# Nanobody mutants against a DUF4279 domain-containing protein from Burkholderiales

Target sequence: MPALSRAIATLRFQSPDMDPDEITNALGVPPDALQRRGELIPTKGPSGSRIAKFGMWRLHAVEAVPGALNRQVAELLARLNPDVTVWAALTRKHKADLFCGWFMAESNEGEDISPHTLSELGRRGVALSLDIYAPEPDA

Starting nanobody, numbered sequentially like the target: QVQLQESGGGLVQAGGSLRLSCAASGSTIRFYAAGWYRQAPGKQREFVAISFFDDTDYAGSVKGRFTISRDNAKNTVYLQMNSLEPEDTAVYYCNVESFEEEYWGQGTQVTVSA

Computed backbone of the complex, before any changes:
Amino acid sequence: MPALSRAIATLRFQSPDMDPDEITNALGVPPDALQRRGELIPTKGPSGSRIAKFGMWRLHAVEAVPGALNRQVAELLARLNPDVTVWAALTRKHKADLFCGWFMAESNEGEDISPHTLSELGRRGVALSLDIYAPEPDA
Amino acid sequence: QVQLQESGGGLVQAGGSLRLSCAASGSTIRFYAAGWYRQAPGKQREFVAISFFDDTDYAGSVKGRFTISRDNAKNTVYLQMNSLEPEDTAVYYCNVESFEEEYWGQGTQVTVSA
């Protein structure tokens, strides 16, 4: 069975009026990116900027090639506050997911998401979101 | 890279309805904020509606008349525009936001005649 070729995993919190500092203070690690509703966000698009319509907090796991989603999740969670009651307080107020970009190299790939990974995400109120991309055409 | 293609614009009489569609390719939009902006001649581009997950928000001028929705199976976001007024005449742009990136469609013209 072909394994997961490449994975990019990102922990995300978002809600309309979220203060990202609440997440940082609770989990103990600064985010890779954040925004607050109403903030002007520089962009590379033709507008050059956008007005943020919701609060956002994002932290990347280390990318893996070949993919290792269970390990990427474990390493990400090991950096953060382990107290699941802290997580529950956050996820009651803010939507949270582990967003995984799955970049296939083959027409058929698979990976087990272990019971441990599922339990650790579930206990924290964190969904697993999979964004799966077909292989790029040959150059 | 996300590509966005709007459709559904046209000429409509005041009080009428139109449904705009924005078909996305290159990534699934269900995990991103997606929305609509518009620009009338001589005016700045203005916010109309946005959707992310289960949350939506609207500009005050369209609230109650316009509804944003998604069909994740078709990777498409919609803008249902009811009770159209001449002041709604503009080019409508689809937008998808991801961190520091923004993606825009080419726009579709909506013209509301008195």

All structures and binding effects here are computed, and experiments would be needed to confirm them.

## p.Phe31Thr and p.Phe99Glu

For these changes in CDR1 and CDR3, the prediction is much weaker binding than the starting design, our initial reference. Binder Phe31 rests on target Phe99, Ser129, Leu130 and Asp131, while binder Phe99 lies against target Ala33 and Arg58. The mutant has no reliable docking position, perhaps because a small threonine and a charged glutamate cannot replace two broad, nonpolar rings.

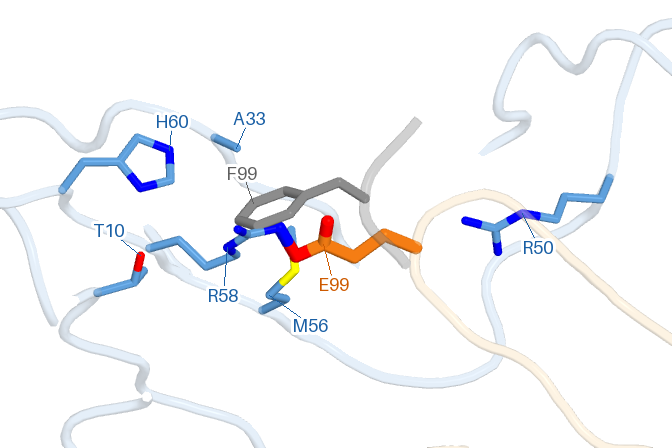
Position of p.Phe99Glu near target Ala33, Arg50 and Arg58, with the old side chain gray, the new one orange and target residues blue. Here and below, any dashes link polar atoms that lie close in one sampled model; only those that persist from model to model count as bonds in the text.

## p.Gly26Val and p.Phe31Tyr

This CDR1 pair appears highly detrimental to predicted binding. Binder Gly26 only grazes target Tyr133, and the mutant yields no dependable complex to inspect. Valine could restrict a backbone that needs glycine's flexibility, or tyrosine's hydroxyl could fit poorly where the Phe31 ring sits.

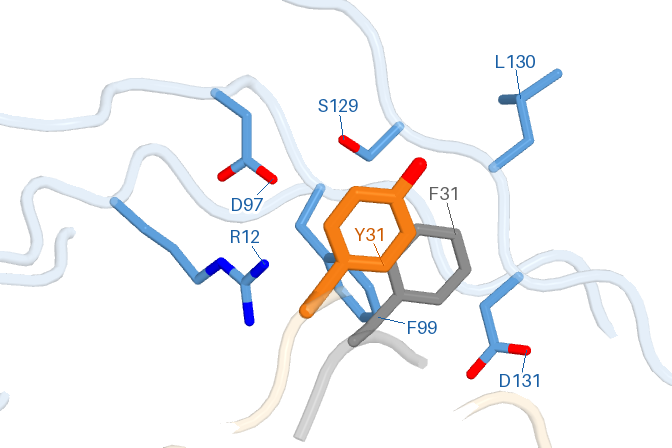
Position of p.Phe31Tyr beside target Phe99, Ser129, Leu130 and Asp131.

## p.Phe53Tyr, p.Phe99Tyr and p.Glu100Asp

According to the prediction, these changes make the binder better at holding the target. In CDR2, Tyr53 gives up phenylalanine's contact with target Gln14 but stays against Lys95 and adds hydrogen bonds to Arg12 and Asp97, as its hydroxyl allows.

In CDR3, Tyr99 keeps a backbone hydrogen bond to target Arg50 but loses the packing on Ala33 and Arg58. Asp100 forms a salt bridge and a backbone hydrogen bond with target Lys44, where glutamate had no steady partner. The new polar contacts plausibly explain the gain, and all three changes enter the reference.

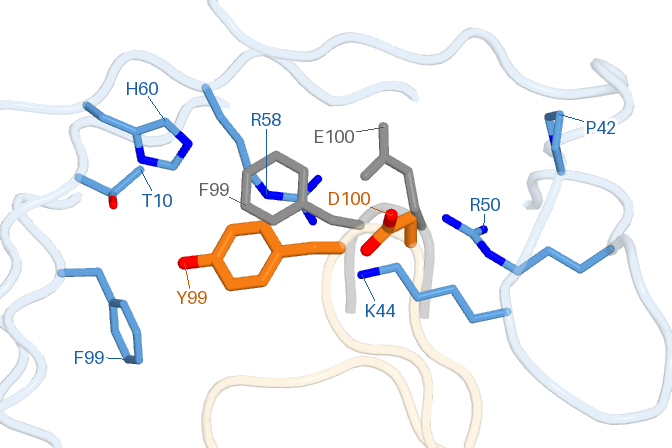
Positions of p.Phe99Tyr and p.Glu100Asp near target Lys44, Arg50 and Arg58.

## p.Tyr32Lys, p.Phe52Tyr and p.Tyr99Ile

Note that these changes, one in each CDR, are expected to weaken the complex greatly. In the reference, binder Tyr32 hydrogen-bonds to target Asp131, and Phe52 sits against target Gln14, Phe54 and Met56. The mutant adds a hydroxyl at that largely nonpolar contact and removes the rings at 32 and 99. Without a credible bound arrangement, their effects cannot be separated.

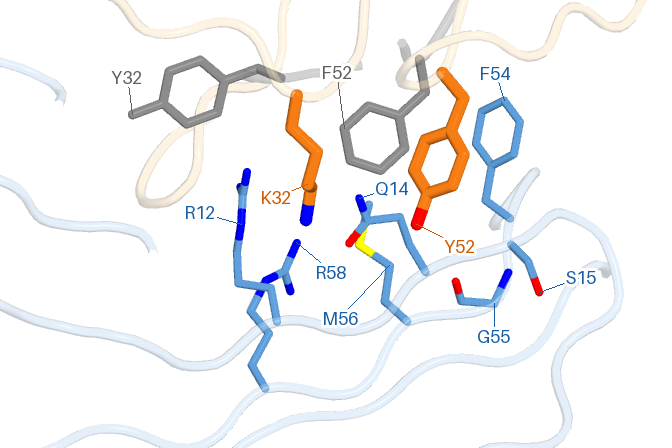
Positions of p.Phe52Tyr and p.Tyr32Lys, overlaid on the reference pose, near target Gln14, Phe54 and Met56.

## p.Tyr53Trp, p.Glu97Pro and p.Tyr99Ser

With these three changes, predicted binding worsens sharply. No convincing placement emerges. Tryptophan lacks the hydroxyl that binder Tyr53 offers target Arg12 and Asp97, and proline cannot reproduce binder Glu97's salt bridge to target Arg50. Proline may also distort CDR3, where serine removes the ring at 99.

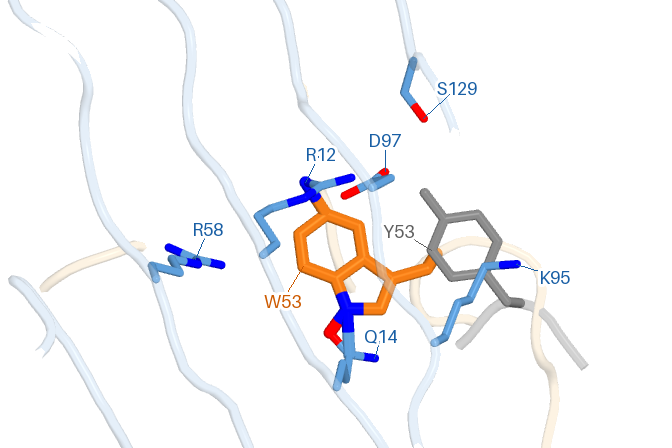
Position of p.Tyr53Trp among target Arg12, Lys95 and Asp97.

## p.Thr28Asp, p.Asp55Glu and p.Tyr99Leu

This combination appears strongly unfavorable for modelled binding. Binder Thr28 in CDR1 just brushes target Asp131, so an aspartate there might be repelled. Glutamate lengthens a CDR2 side chain lying against target Pro16 and Phe54, and leucine replaces the flat Tyr99 ring. These remain possible causes, since the mutant's docking is uncertain.

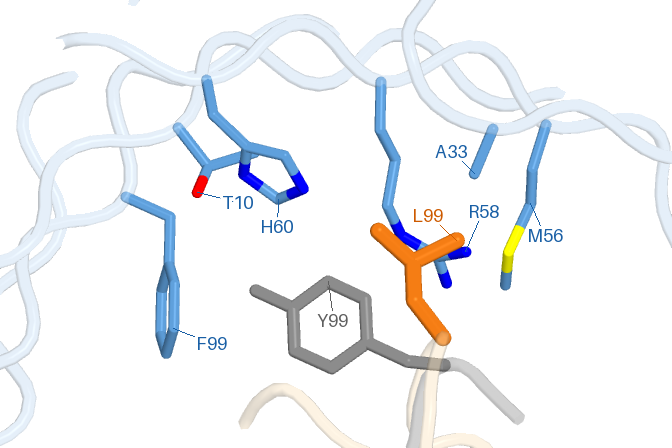
Position of p.Tyr99Leu, overlaid on the reference pose, near target Ala33, Met56 and Arg58.

## p.Phe31His, p.Tyr99Lys and p.Asp100Glu

According to the prediction, this mutant holds the target far less well. It settles into no trustworthy pose. Histidine offers a smaller, more polar ring to target Phe99, and lysine brings positive charge near target Arg50 and Arg58. Position 100 returns to the glutamate that made no steady contact in the starting design.

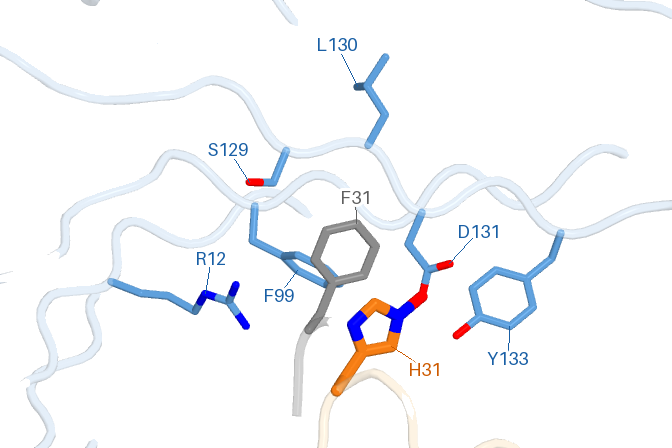
Position of p.Phe31His beside target Phe99, Ser129 and Leu130.

## p.Phe31Trp and p.Ala33Tyr

These two CDR1 changes are expected to weaken the complex substantially. Binder Trp31 covers the same patch as phenylalanine and hydrogen-bonds to target Ser129, but loses the backbone bond to Arg12. Tyr33 reaches target Phe54, where alanine had no stable contact.

The binder shifts, however, and its Tyr32, Phe47 and Ile50 lose contacts with target Asp131, Lys53 and Phe54, respectively. The added bulk may displace more than it contributes.

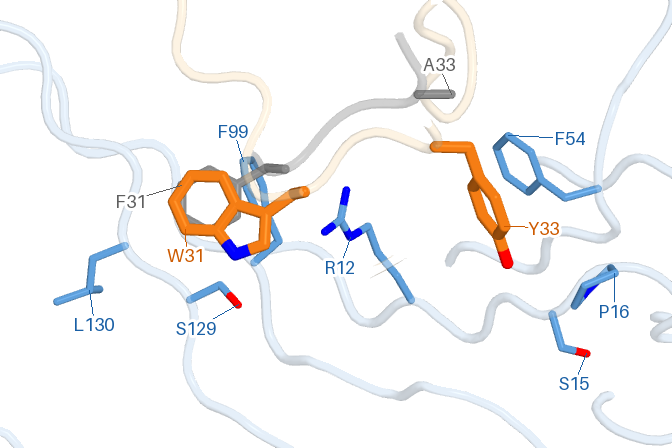
Positions of p.Phe31Trp and p.Ala33Tyr near target Phe54, Phe99 and Ser129.

## p.Phe31Ile, p.Tyr53Gly and p.Asp100Asn

Here the computed result is a steep decline in binding. Isoleucine removes the ring facing target Phe99, glycine removes the side chain bonded to target Arg12 and Asp97, and asparagine removes the charge paired with target Lys44. Any of these could explain why no well-defined complex is found.

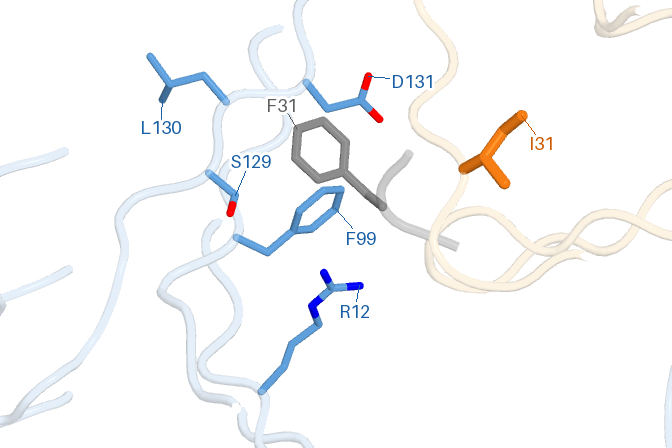
Position of p.Phe31Ile, overlaid on the reference pose, beside target Phe99 and Leu130.

## p.Ala33Tyr and p.Asp55Trp

This pair appears detrimental to predicted binding. Binder Tyr33 meets target Lys53 and Phe54, while Trp55 spreads over Ser15, Pro16 and Lys95. The pose moves, separating binder Ser27 from target Tyr133 and breaking the Phe31 backbone bond to target Arg12. Extra packing in one place seems to come at a cost elsewhere.

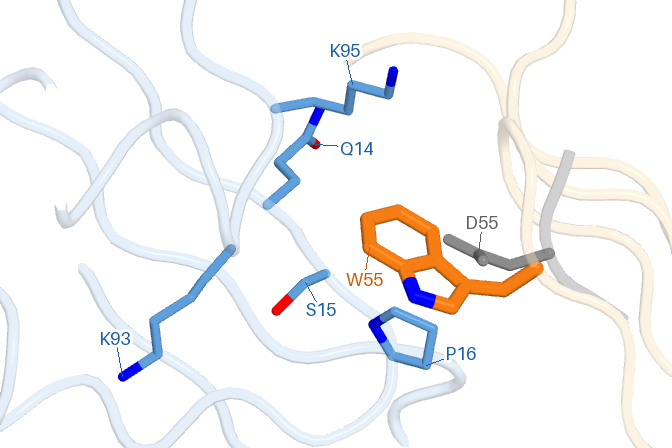
Position of p.Asp55Trp near target Ser15, Pro16 and Lys95, with the reference overlaid on the new pose.

## p.Phe31Trp, p.Asp55Trp and p.Glu97Asp

According to the prediction, these changes improve the binder's hold. Trp31 keeps the packing around target Phe99, without the backbone bond to Arg12, and Trp55 rests on target Pro16. In CDR3, the shorter Asp97 forms salt bridges with both target Arg50 and Lys53, whereas glutamate paired only with Arg50.

The binder repositions, losing its Ser27 and Tyr32 contacts but bringing Ala33 onto target Phe54 and Tyr99 onto Gln35 and Met56. Both tryptophans fared poorly alongside Tyr33, so context seems to matter, although no single change can be credited. This mutant becomes the reference.

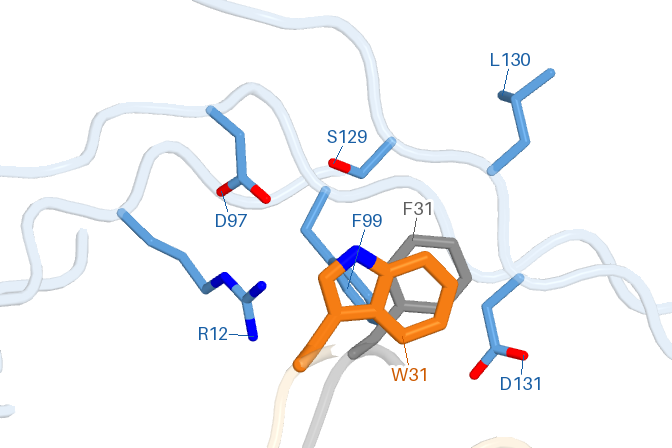
Position of p.Phe31Trp against target Phe99, Ser129, Leu130 and Asp131.

## p.Phe52Leu and p.Trp55Asn

Note that this CDR2 pair is expected to strengthen the complex. Binder Leu52 keeps phenylalanine's contacts with target Gln14, Ser15 and Phe54 and adds Pro16. Asn55 stays on Pro16, and its amide hydrogen-bonds to the backbone of target Lys93.

Binder Ile50 also reaches Pro16, suggesting that smaller side chains let the loop sit closer. Although binder Asp57 now approaches the like-charged target Asp17, both changes join the reference.

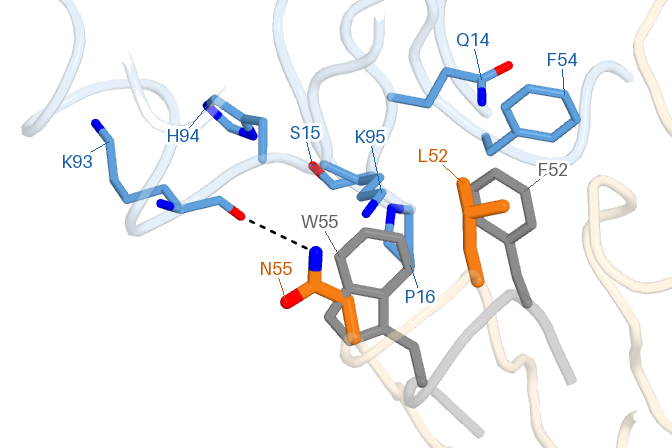
Positions of p.Phe52Leu and p.Trp55Asn near target Pro16, Phe54 and Lys93.

## p.Tyr53Met, p.Asn55Thr and p.Glu102Tyr

For these changes, modelled binding falls markedly. The docking is too uncertain to interpret. Methionine cannot replace binder Tyr53's hydrogen bond to target Arg12, and threonine may be too short to reach the Lys93 backbone. Tyrosine removes the CDR3 charge that Glu102 pairs with target Lys53.

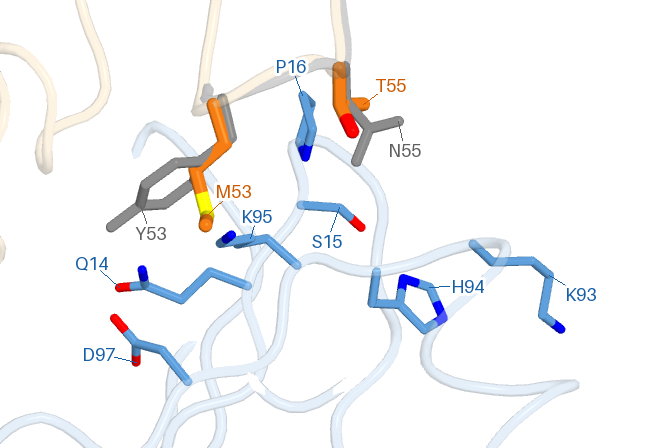
Positions of p.Asn55Thr and p.Tyr53Met, overlaid on the reference pose, near target Pro16, Lys93 and Lys95.

## p.Trp31His, p.Asn55Tyr and p.Glu102Gly

These changes appear very damaging to predicted binding. Binder His31 regains the backbone bond to target Arg12 but no longer covers Leu130 or Asp131. Tyr55 hydrogen-bonds to target Arg37 instead of Lys93, and Gly102 gives up glutamate's contacts with Arg50 and Lys53. The binder shifts and Ile50 leaves target Pro16. New polar contacts apparently fail to offset the losses.

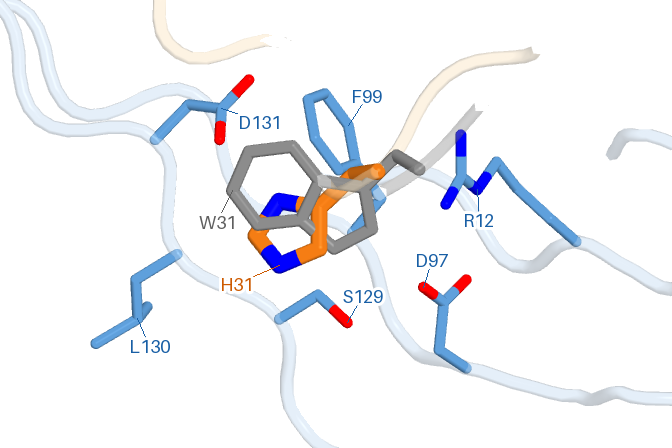
Position of p.Trp31His near target Arg12, Phe99 and Ser129.

## p.Ala33Tyr and p.Leu52Phe

According to the prediction, this pair loosens the binder's hold. Tyr33 takes over the target patch that Leu52 occupied, Gln14, Ser15, Pro16 and Phe54, and hydrogen-bonds to the Ser15 backbone. Phe52 lies against target Lys95 instead. Binder Tyr53 loses its bond to target Arg12 and Asn55 leaves Pro16, suggesting that the two rings crowd CDR2.

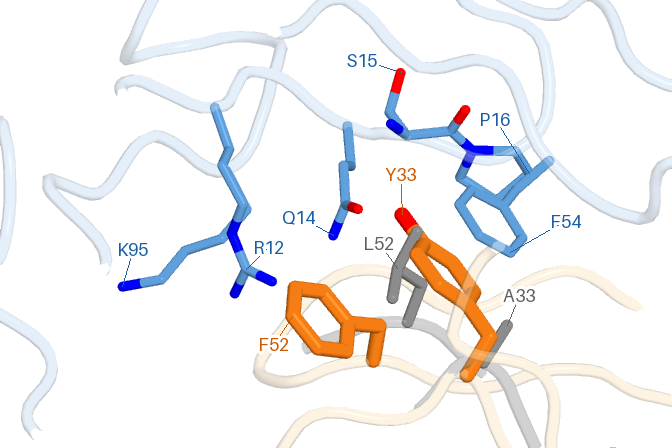
Positions of p.Leu52Phe and p.Ala33Tyr near target Ser15, Pro16, Phe54 and Lys95.

## p.Tyr32Asn and p.Ala33Tyr

These adjacent CDR1 changes are expected to weaken the complex severely. Neither tyrosine nor asparagine at 32 steadily touches the target. Tyr33 meets target Phe54 as alanine does, while binder Leu52 loses target Ser15 and Pro16. Crowding is again plausible, but these modest differences do not fully explain so large a decline.

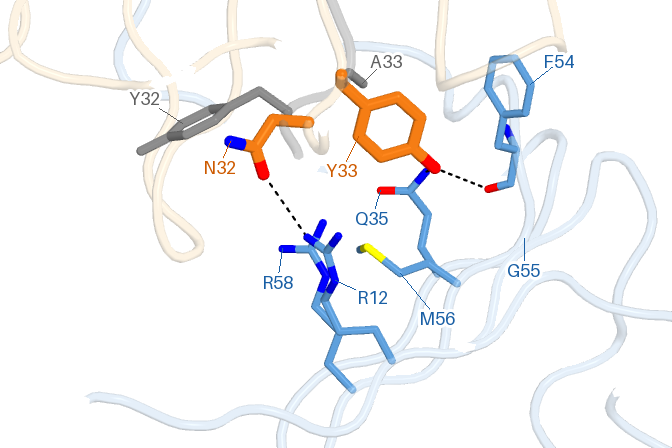
Positions of p.Ala33Tyr and p.Tyr32Asn near target Phe54 and Met56, with the reference overlaid on the new pose.

## The resulting design

The best design is the reference reached with p.Phe52Leu and p.Trp55Asn. It carries p.Phe31Trp, p.Phe52Leu, p.Phe53Tyr, p.Asp55Asn, p.Glu97Asp, p.Phe99Tyr and p.Glu100Asp. Its interface is modelled with confidence, and its predicted binding is far better than the starting design's.

Final sequence: QVQLQESGGGLVQAGGSLRLSCAASGSTIRWYAAGWYRQAPGKQREFVAISLYDNTDYAGSVKGRFTISRDNAKNTVYLQMNSLEPEDTAVYYCNVDSYDEEYWGQGTQVTVSA

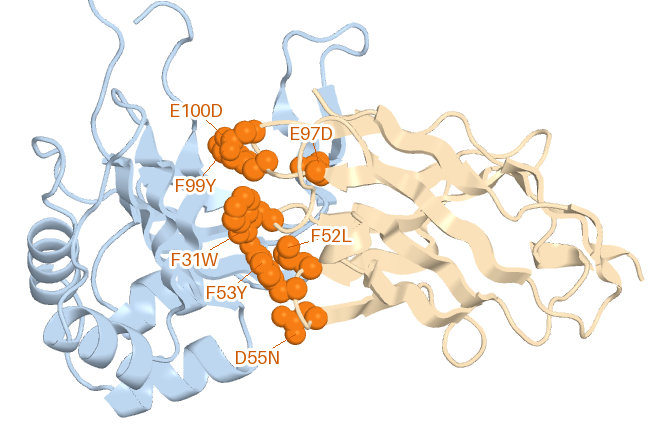
The whole final complex, with the target pale blue, the binder pale orange and side chains that differ from the start as orange spheres.

## What this target wants from a binder

The predictions favor phenylalanine or tryptophan at binder position 31, covering the target's strand residues Phe99 and Ser129 to Asp131. In CDR2, they favor a compact hydrophobic Leu52 against target Pro16 and Phe54, Tyr53 to hydrogen-bond with Arg12, and Asn55 to reach the Lys93 backbone.

In CDR3, they favor acidic side chains facing the target's basic residues: Asp97 with Arg50 and Lys53, Asp100 with Arg58, and Glu102 with Lys53. Position 99 does best with an aromatic ring, finally a tyrosine against target Gln35, Met56 and Arg58.

Because the changes come in groups, individual preferences remain inferences. With that caution, the predictions argue against replacing Ala33 with a bulky tyrosine, putting smaller or more polar residues in place of the hydrophobic ring at 31, losing the ring at 99, and removing the Tyr53 hydroxyl or the negative charges at 97, 100 and 102.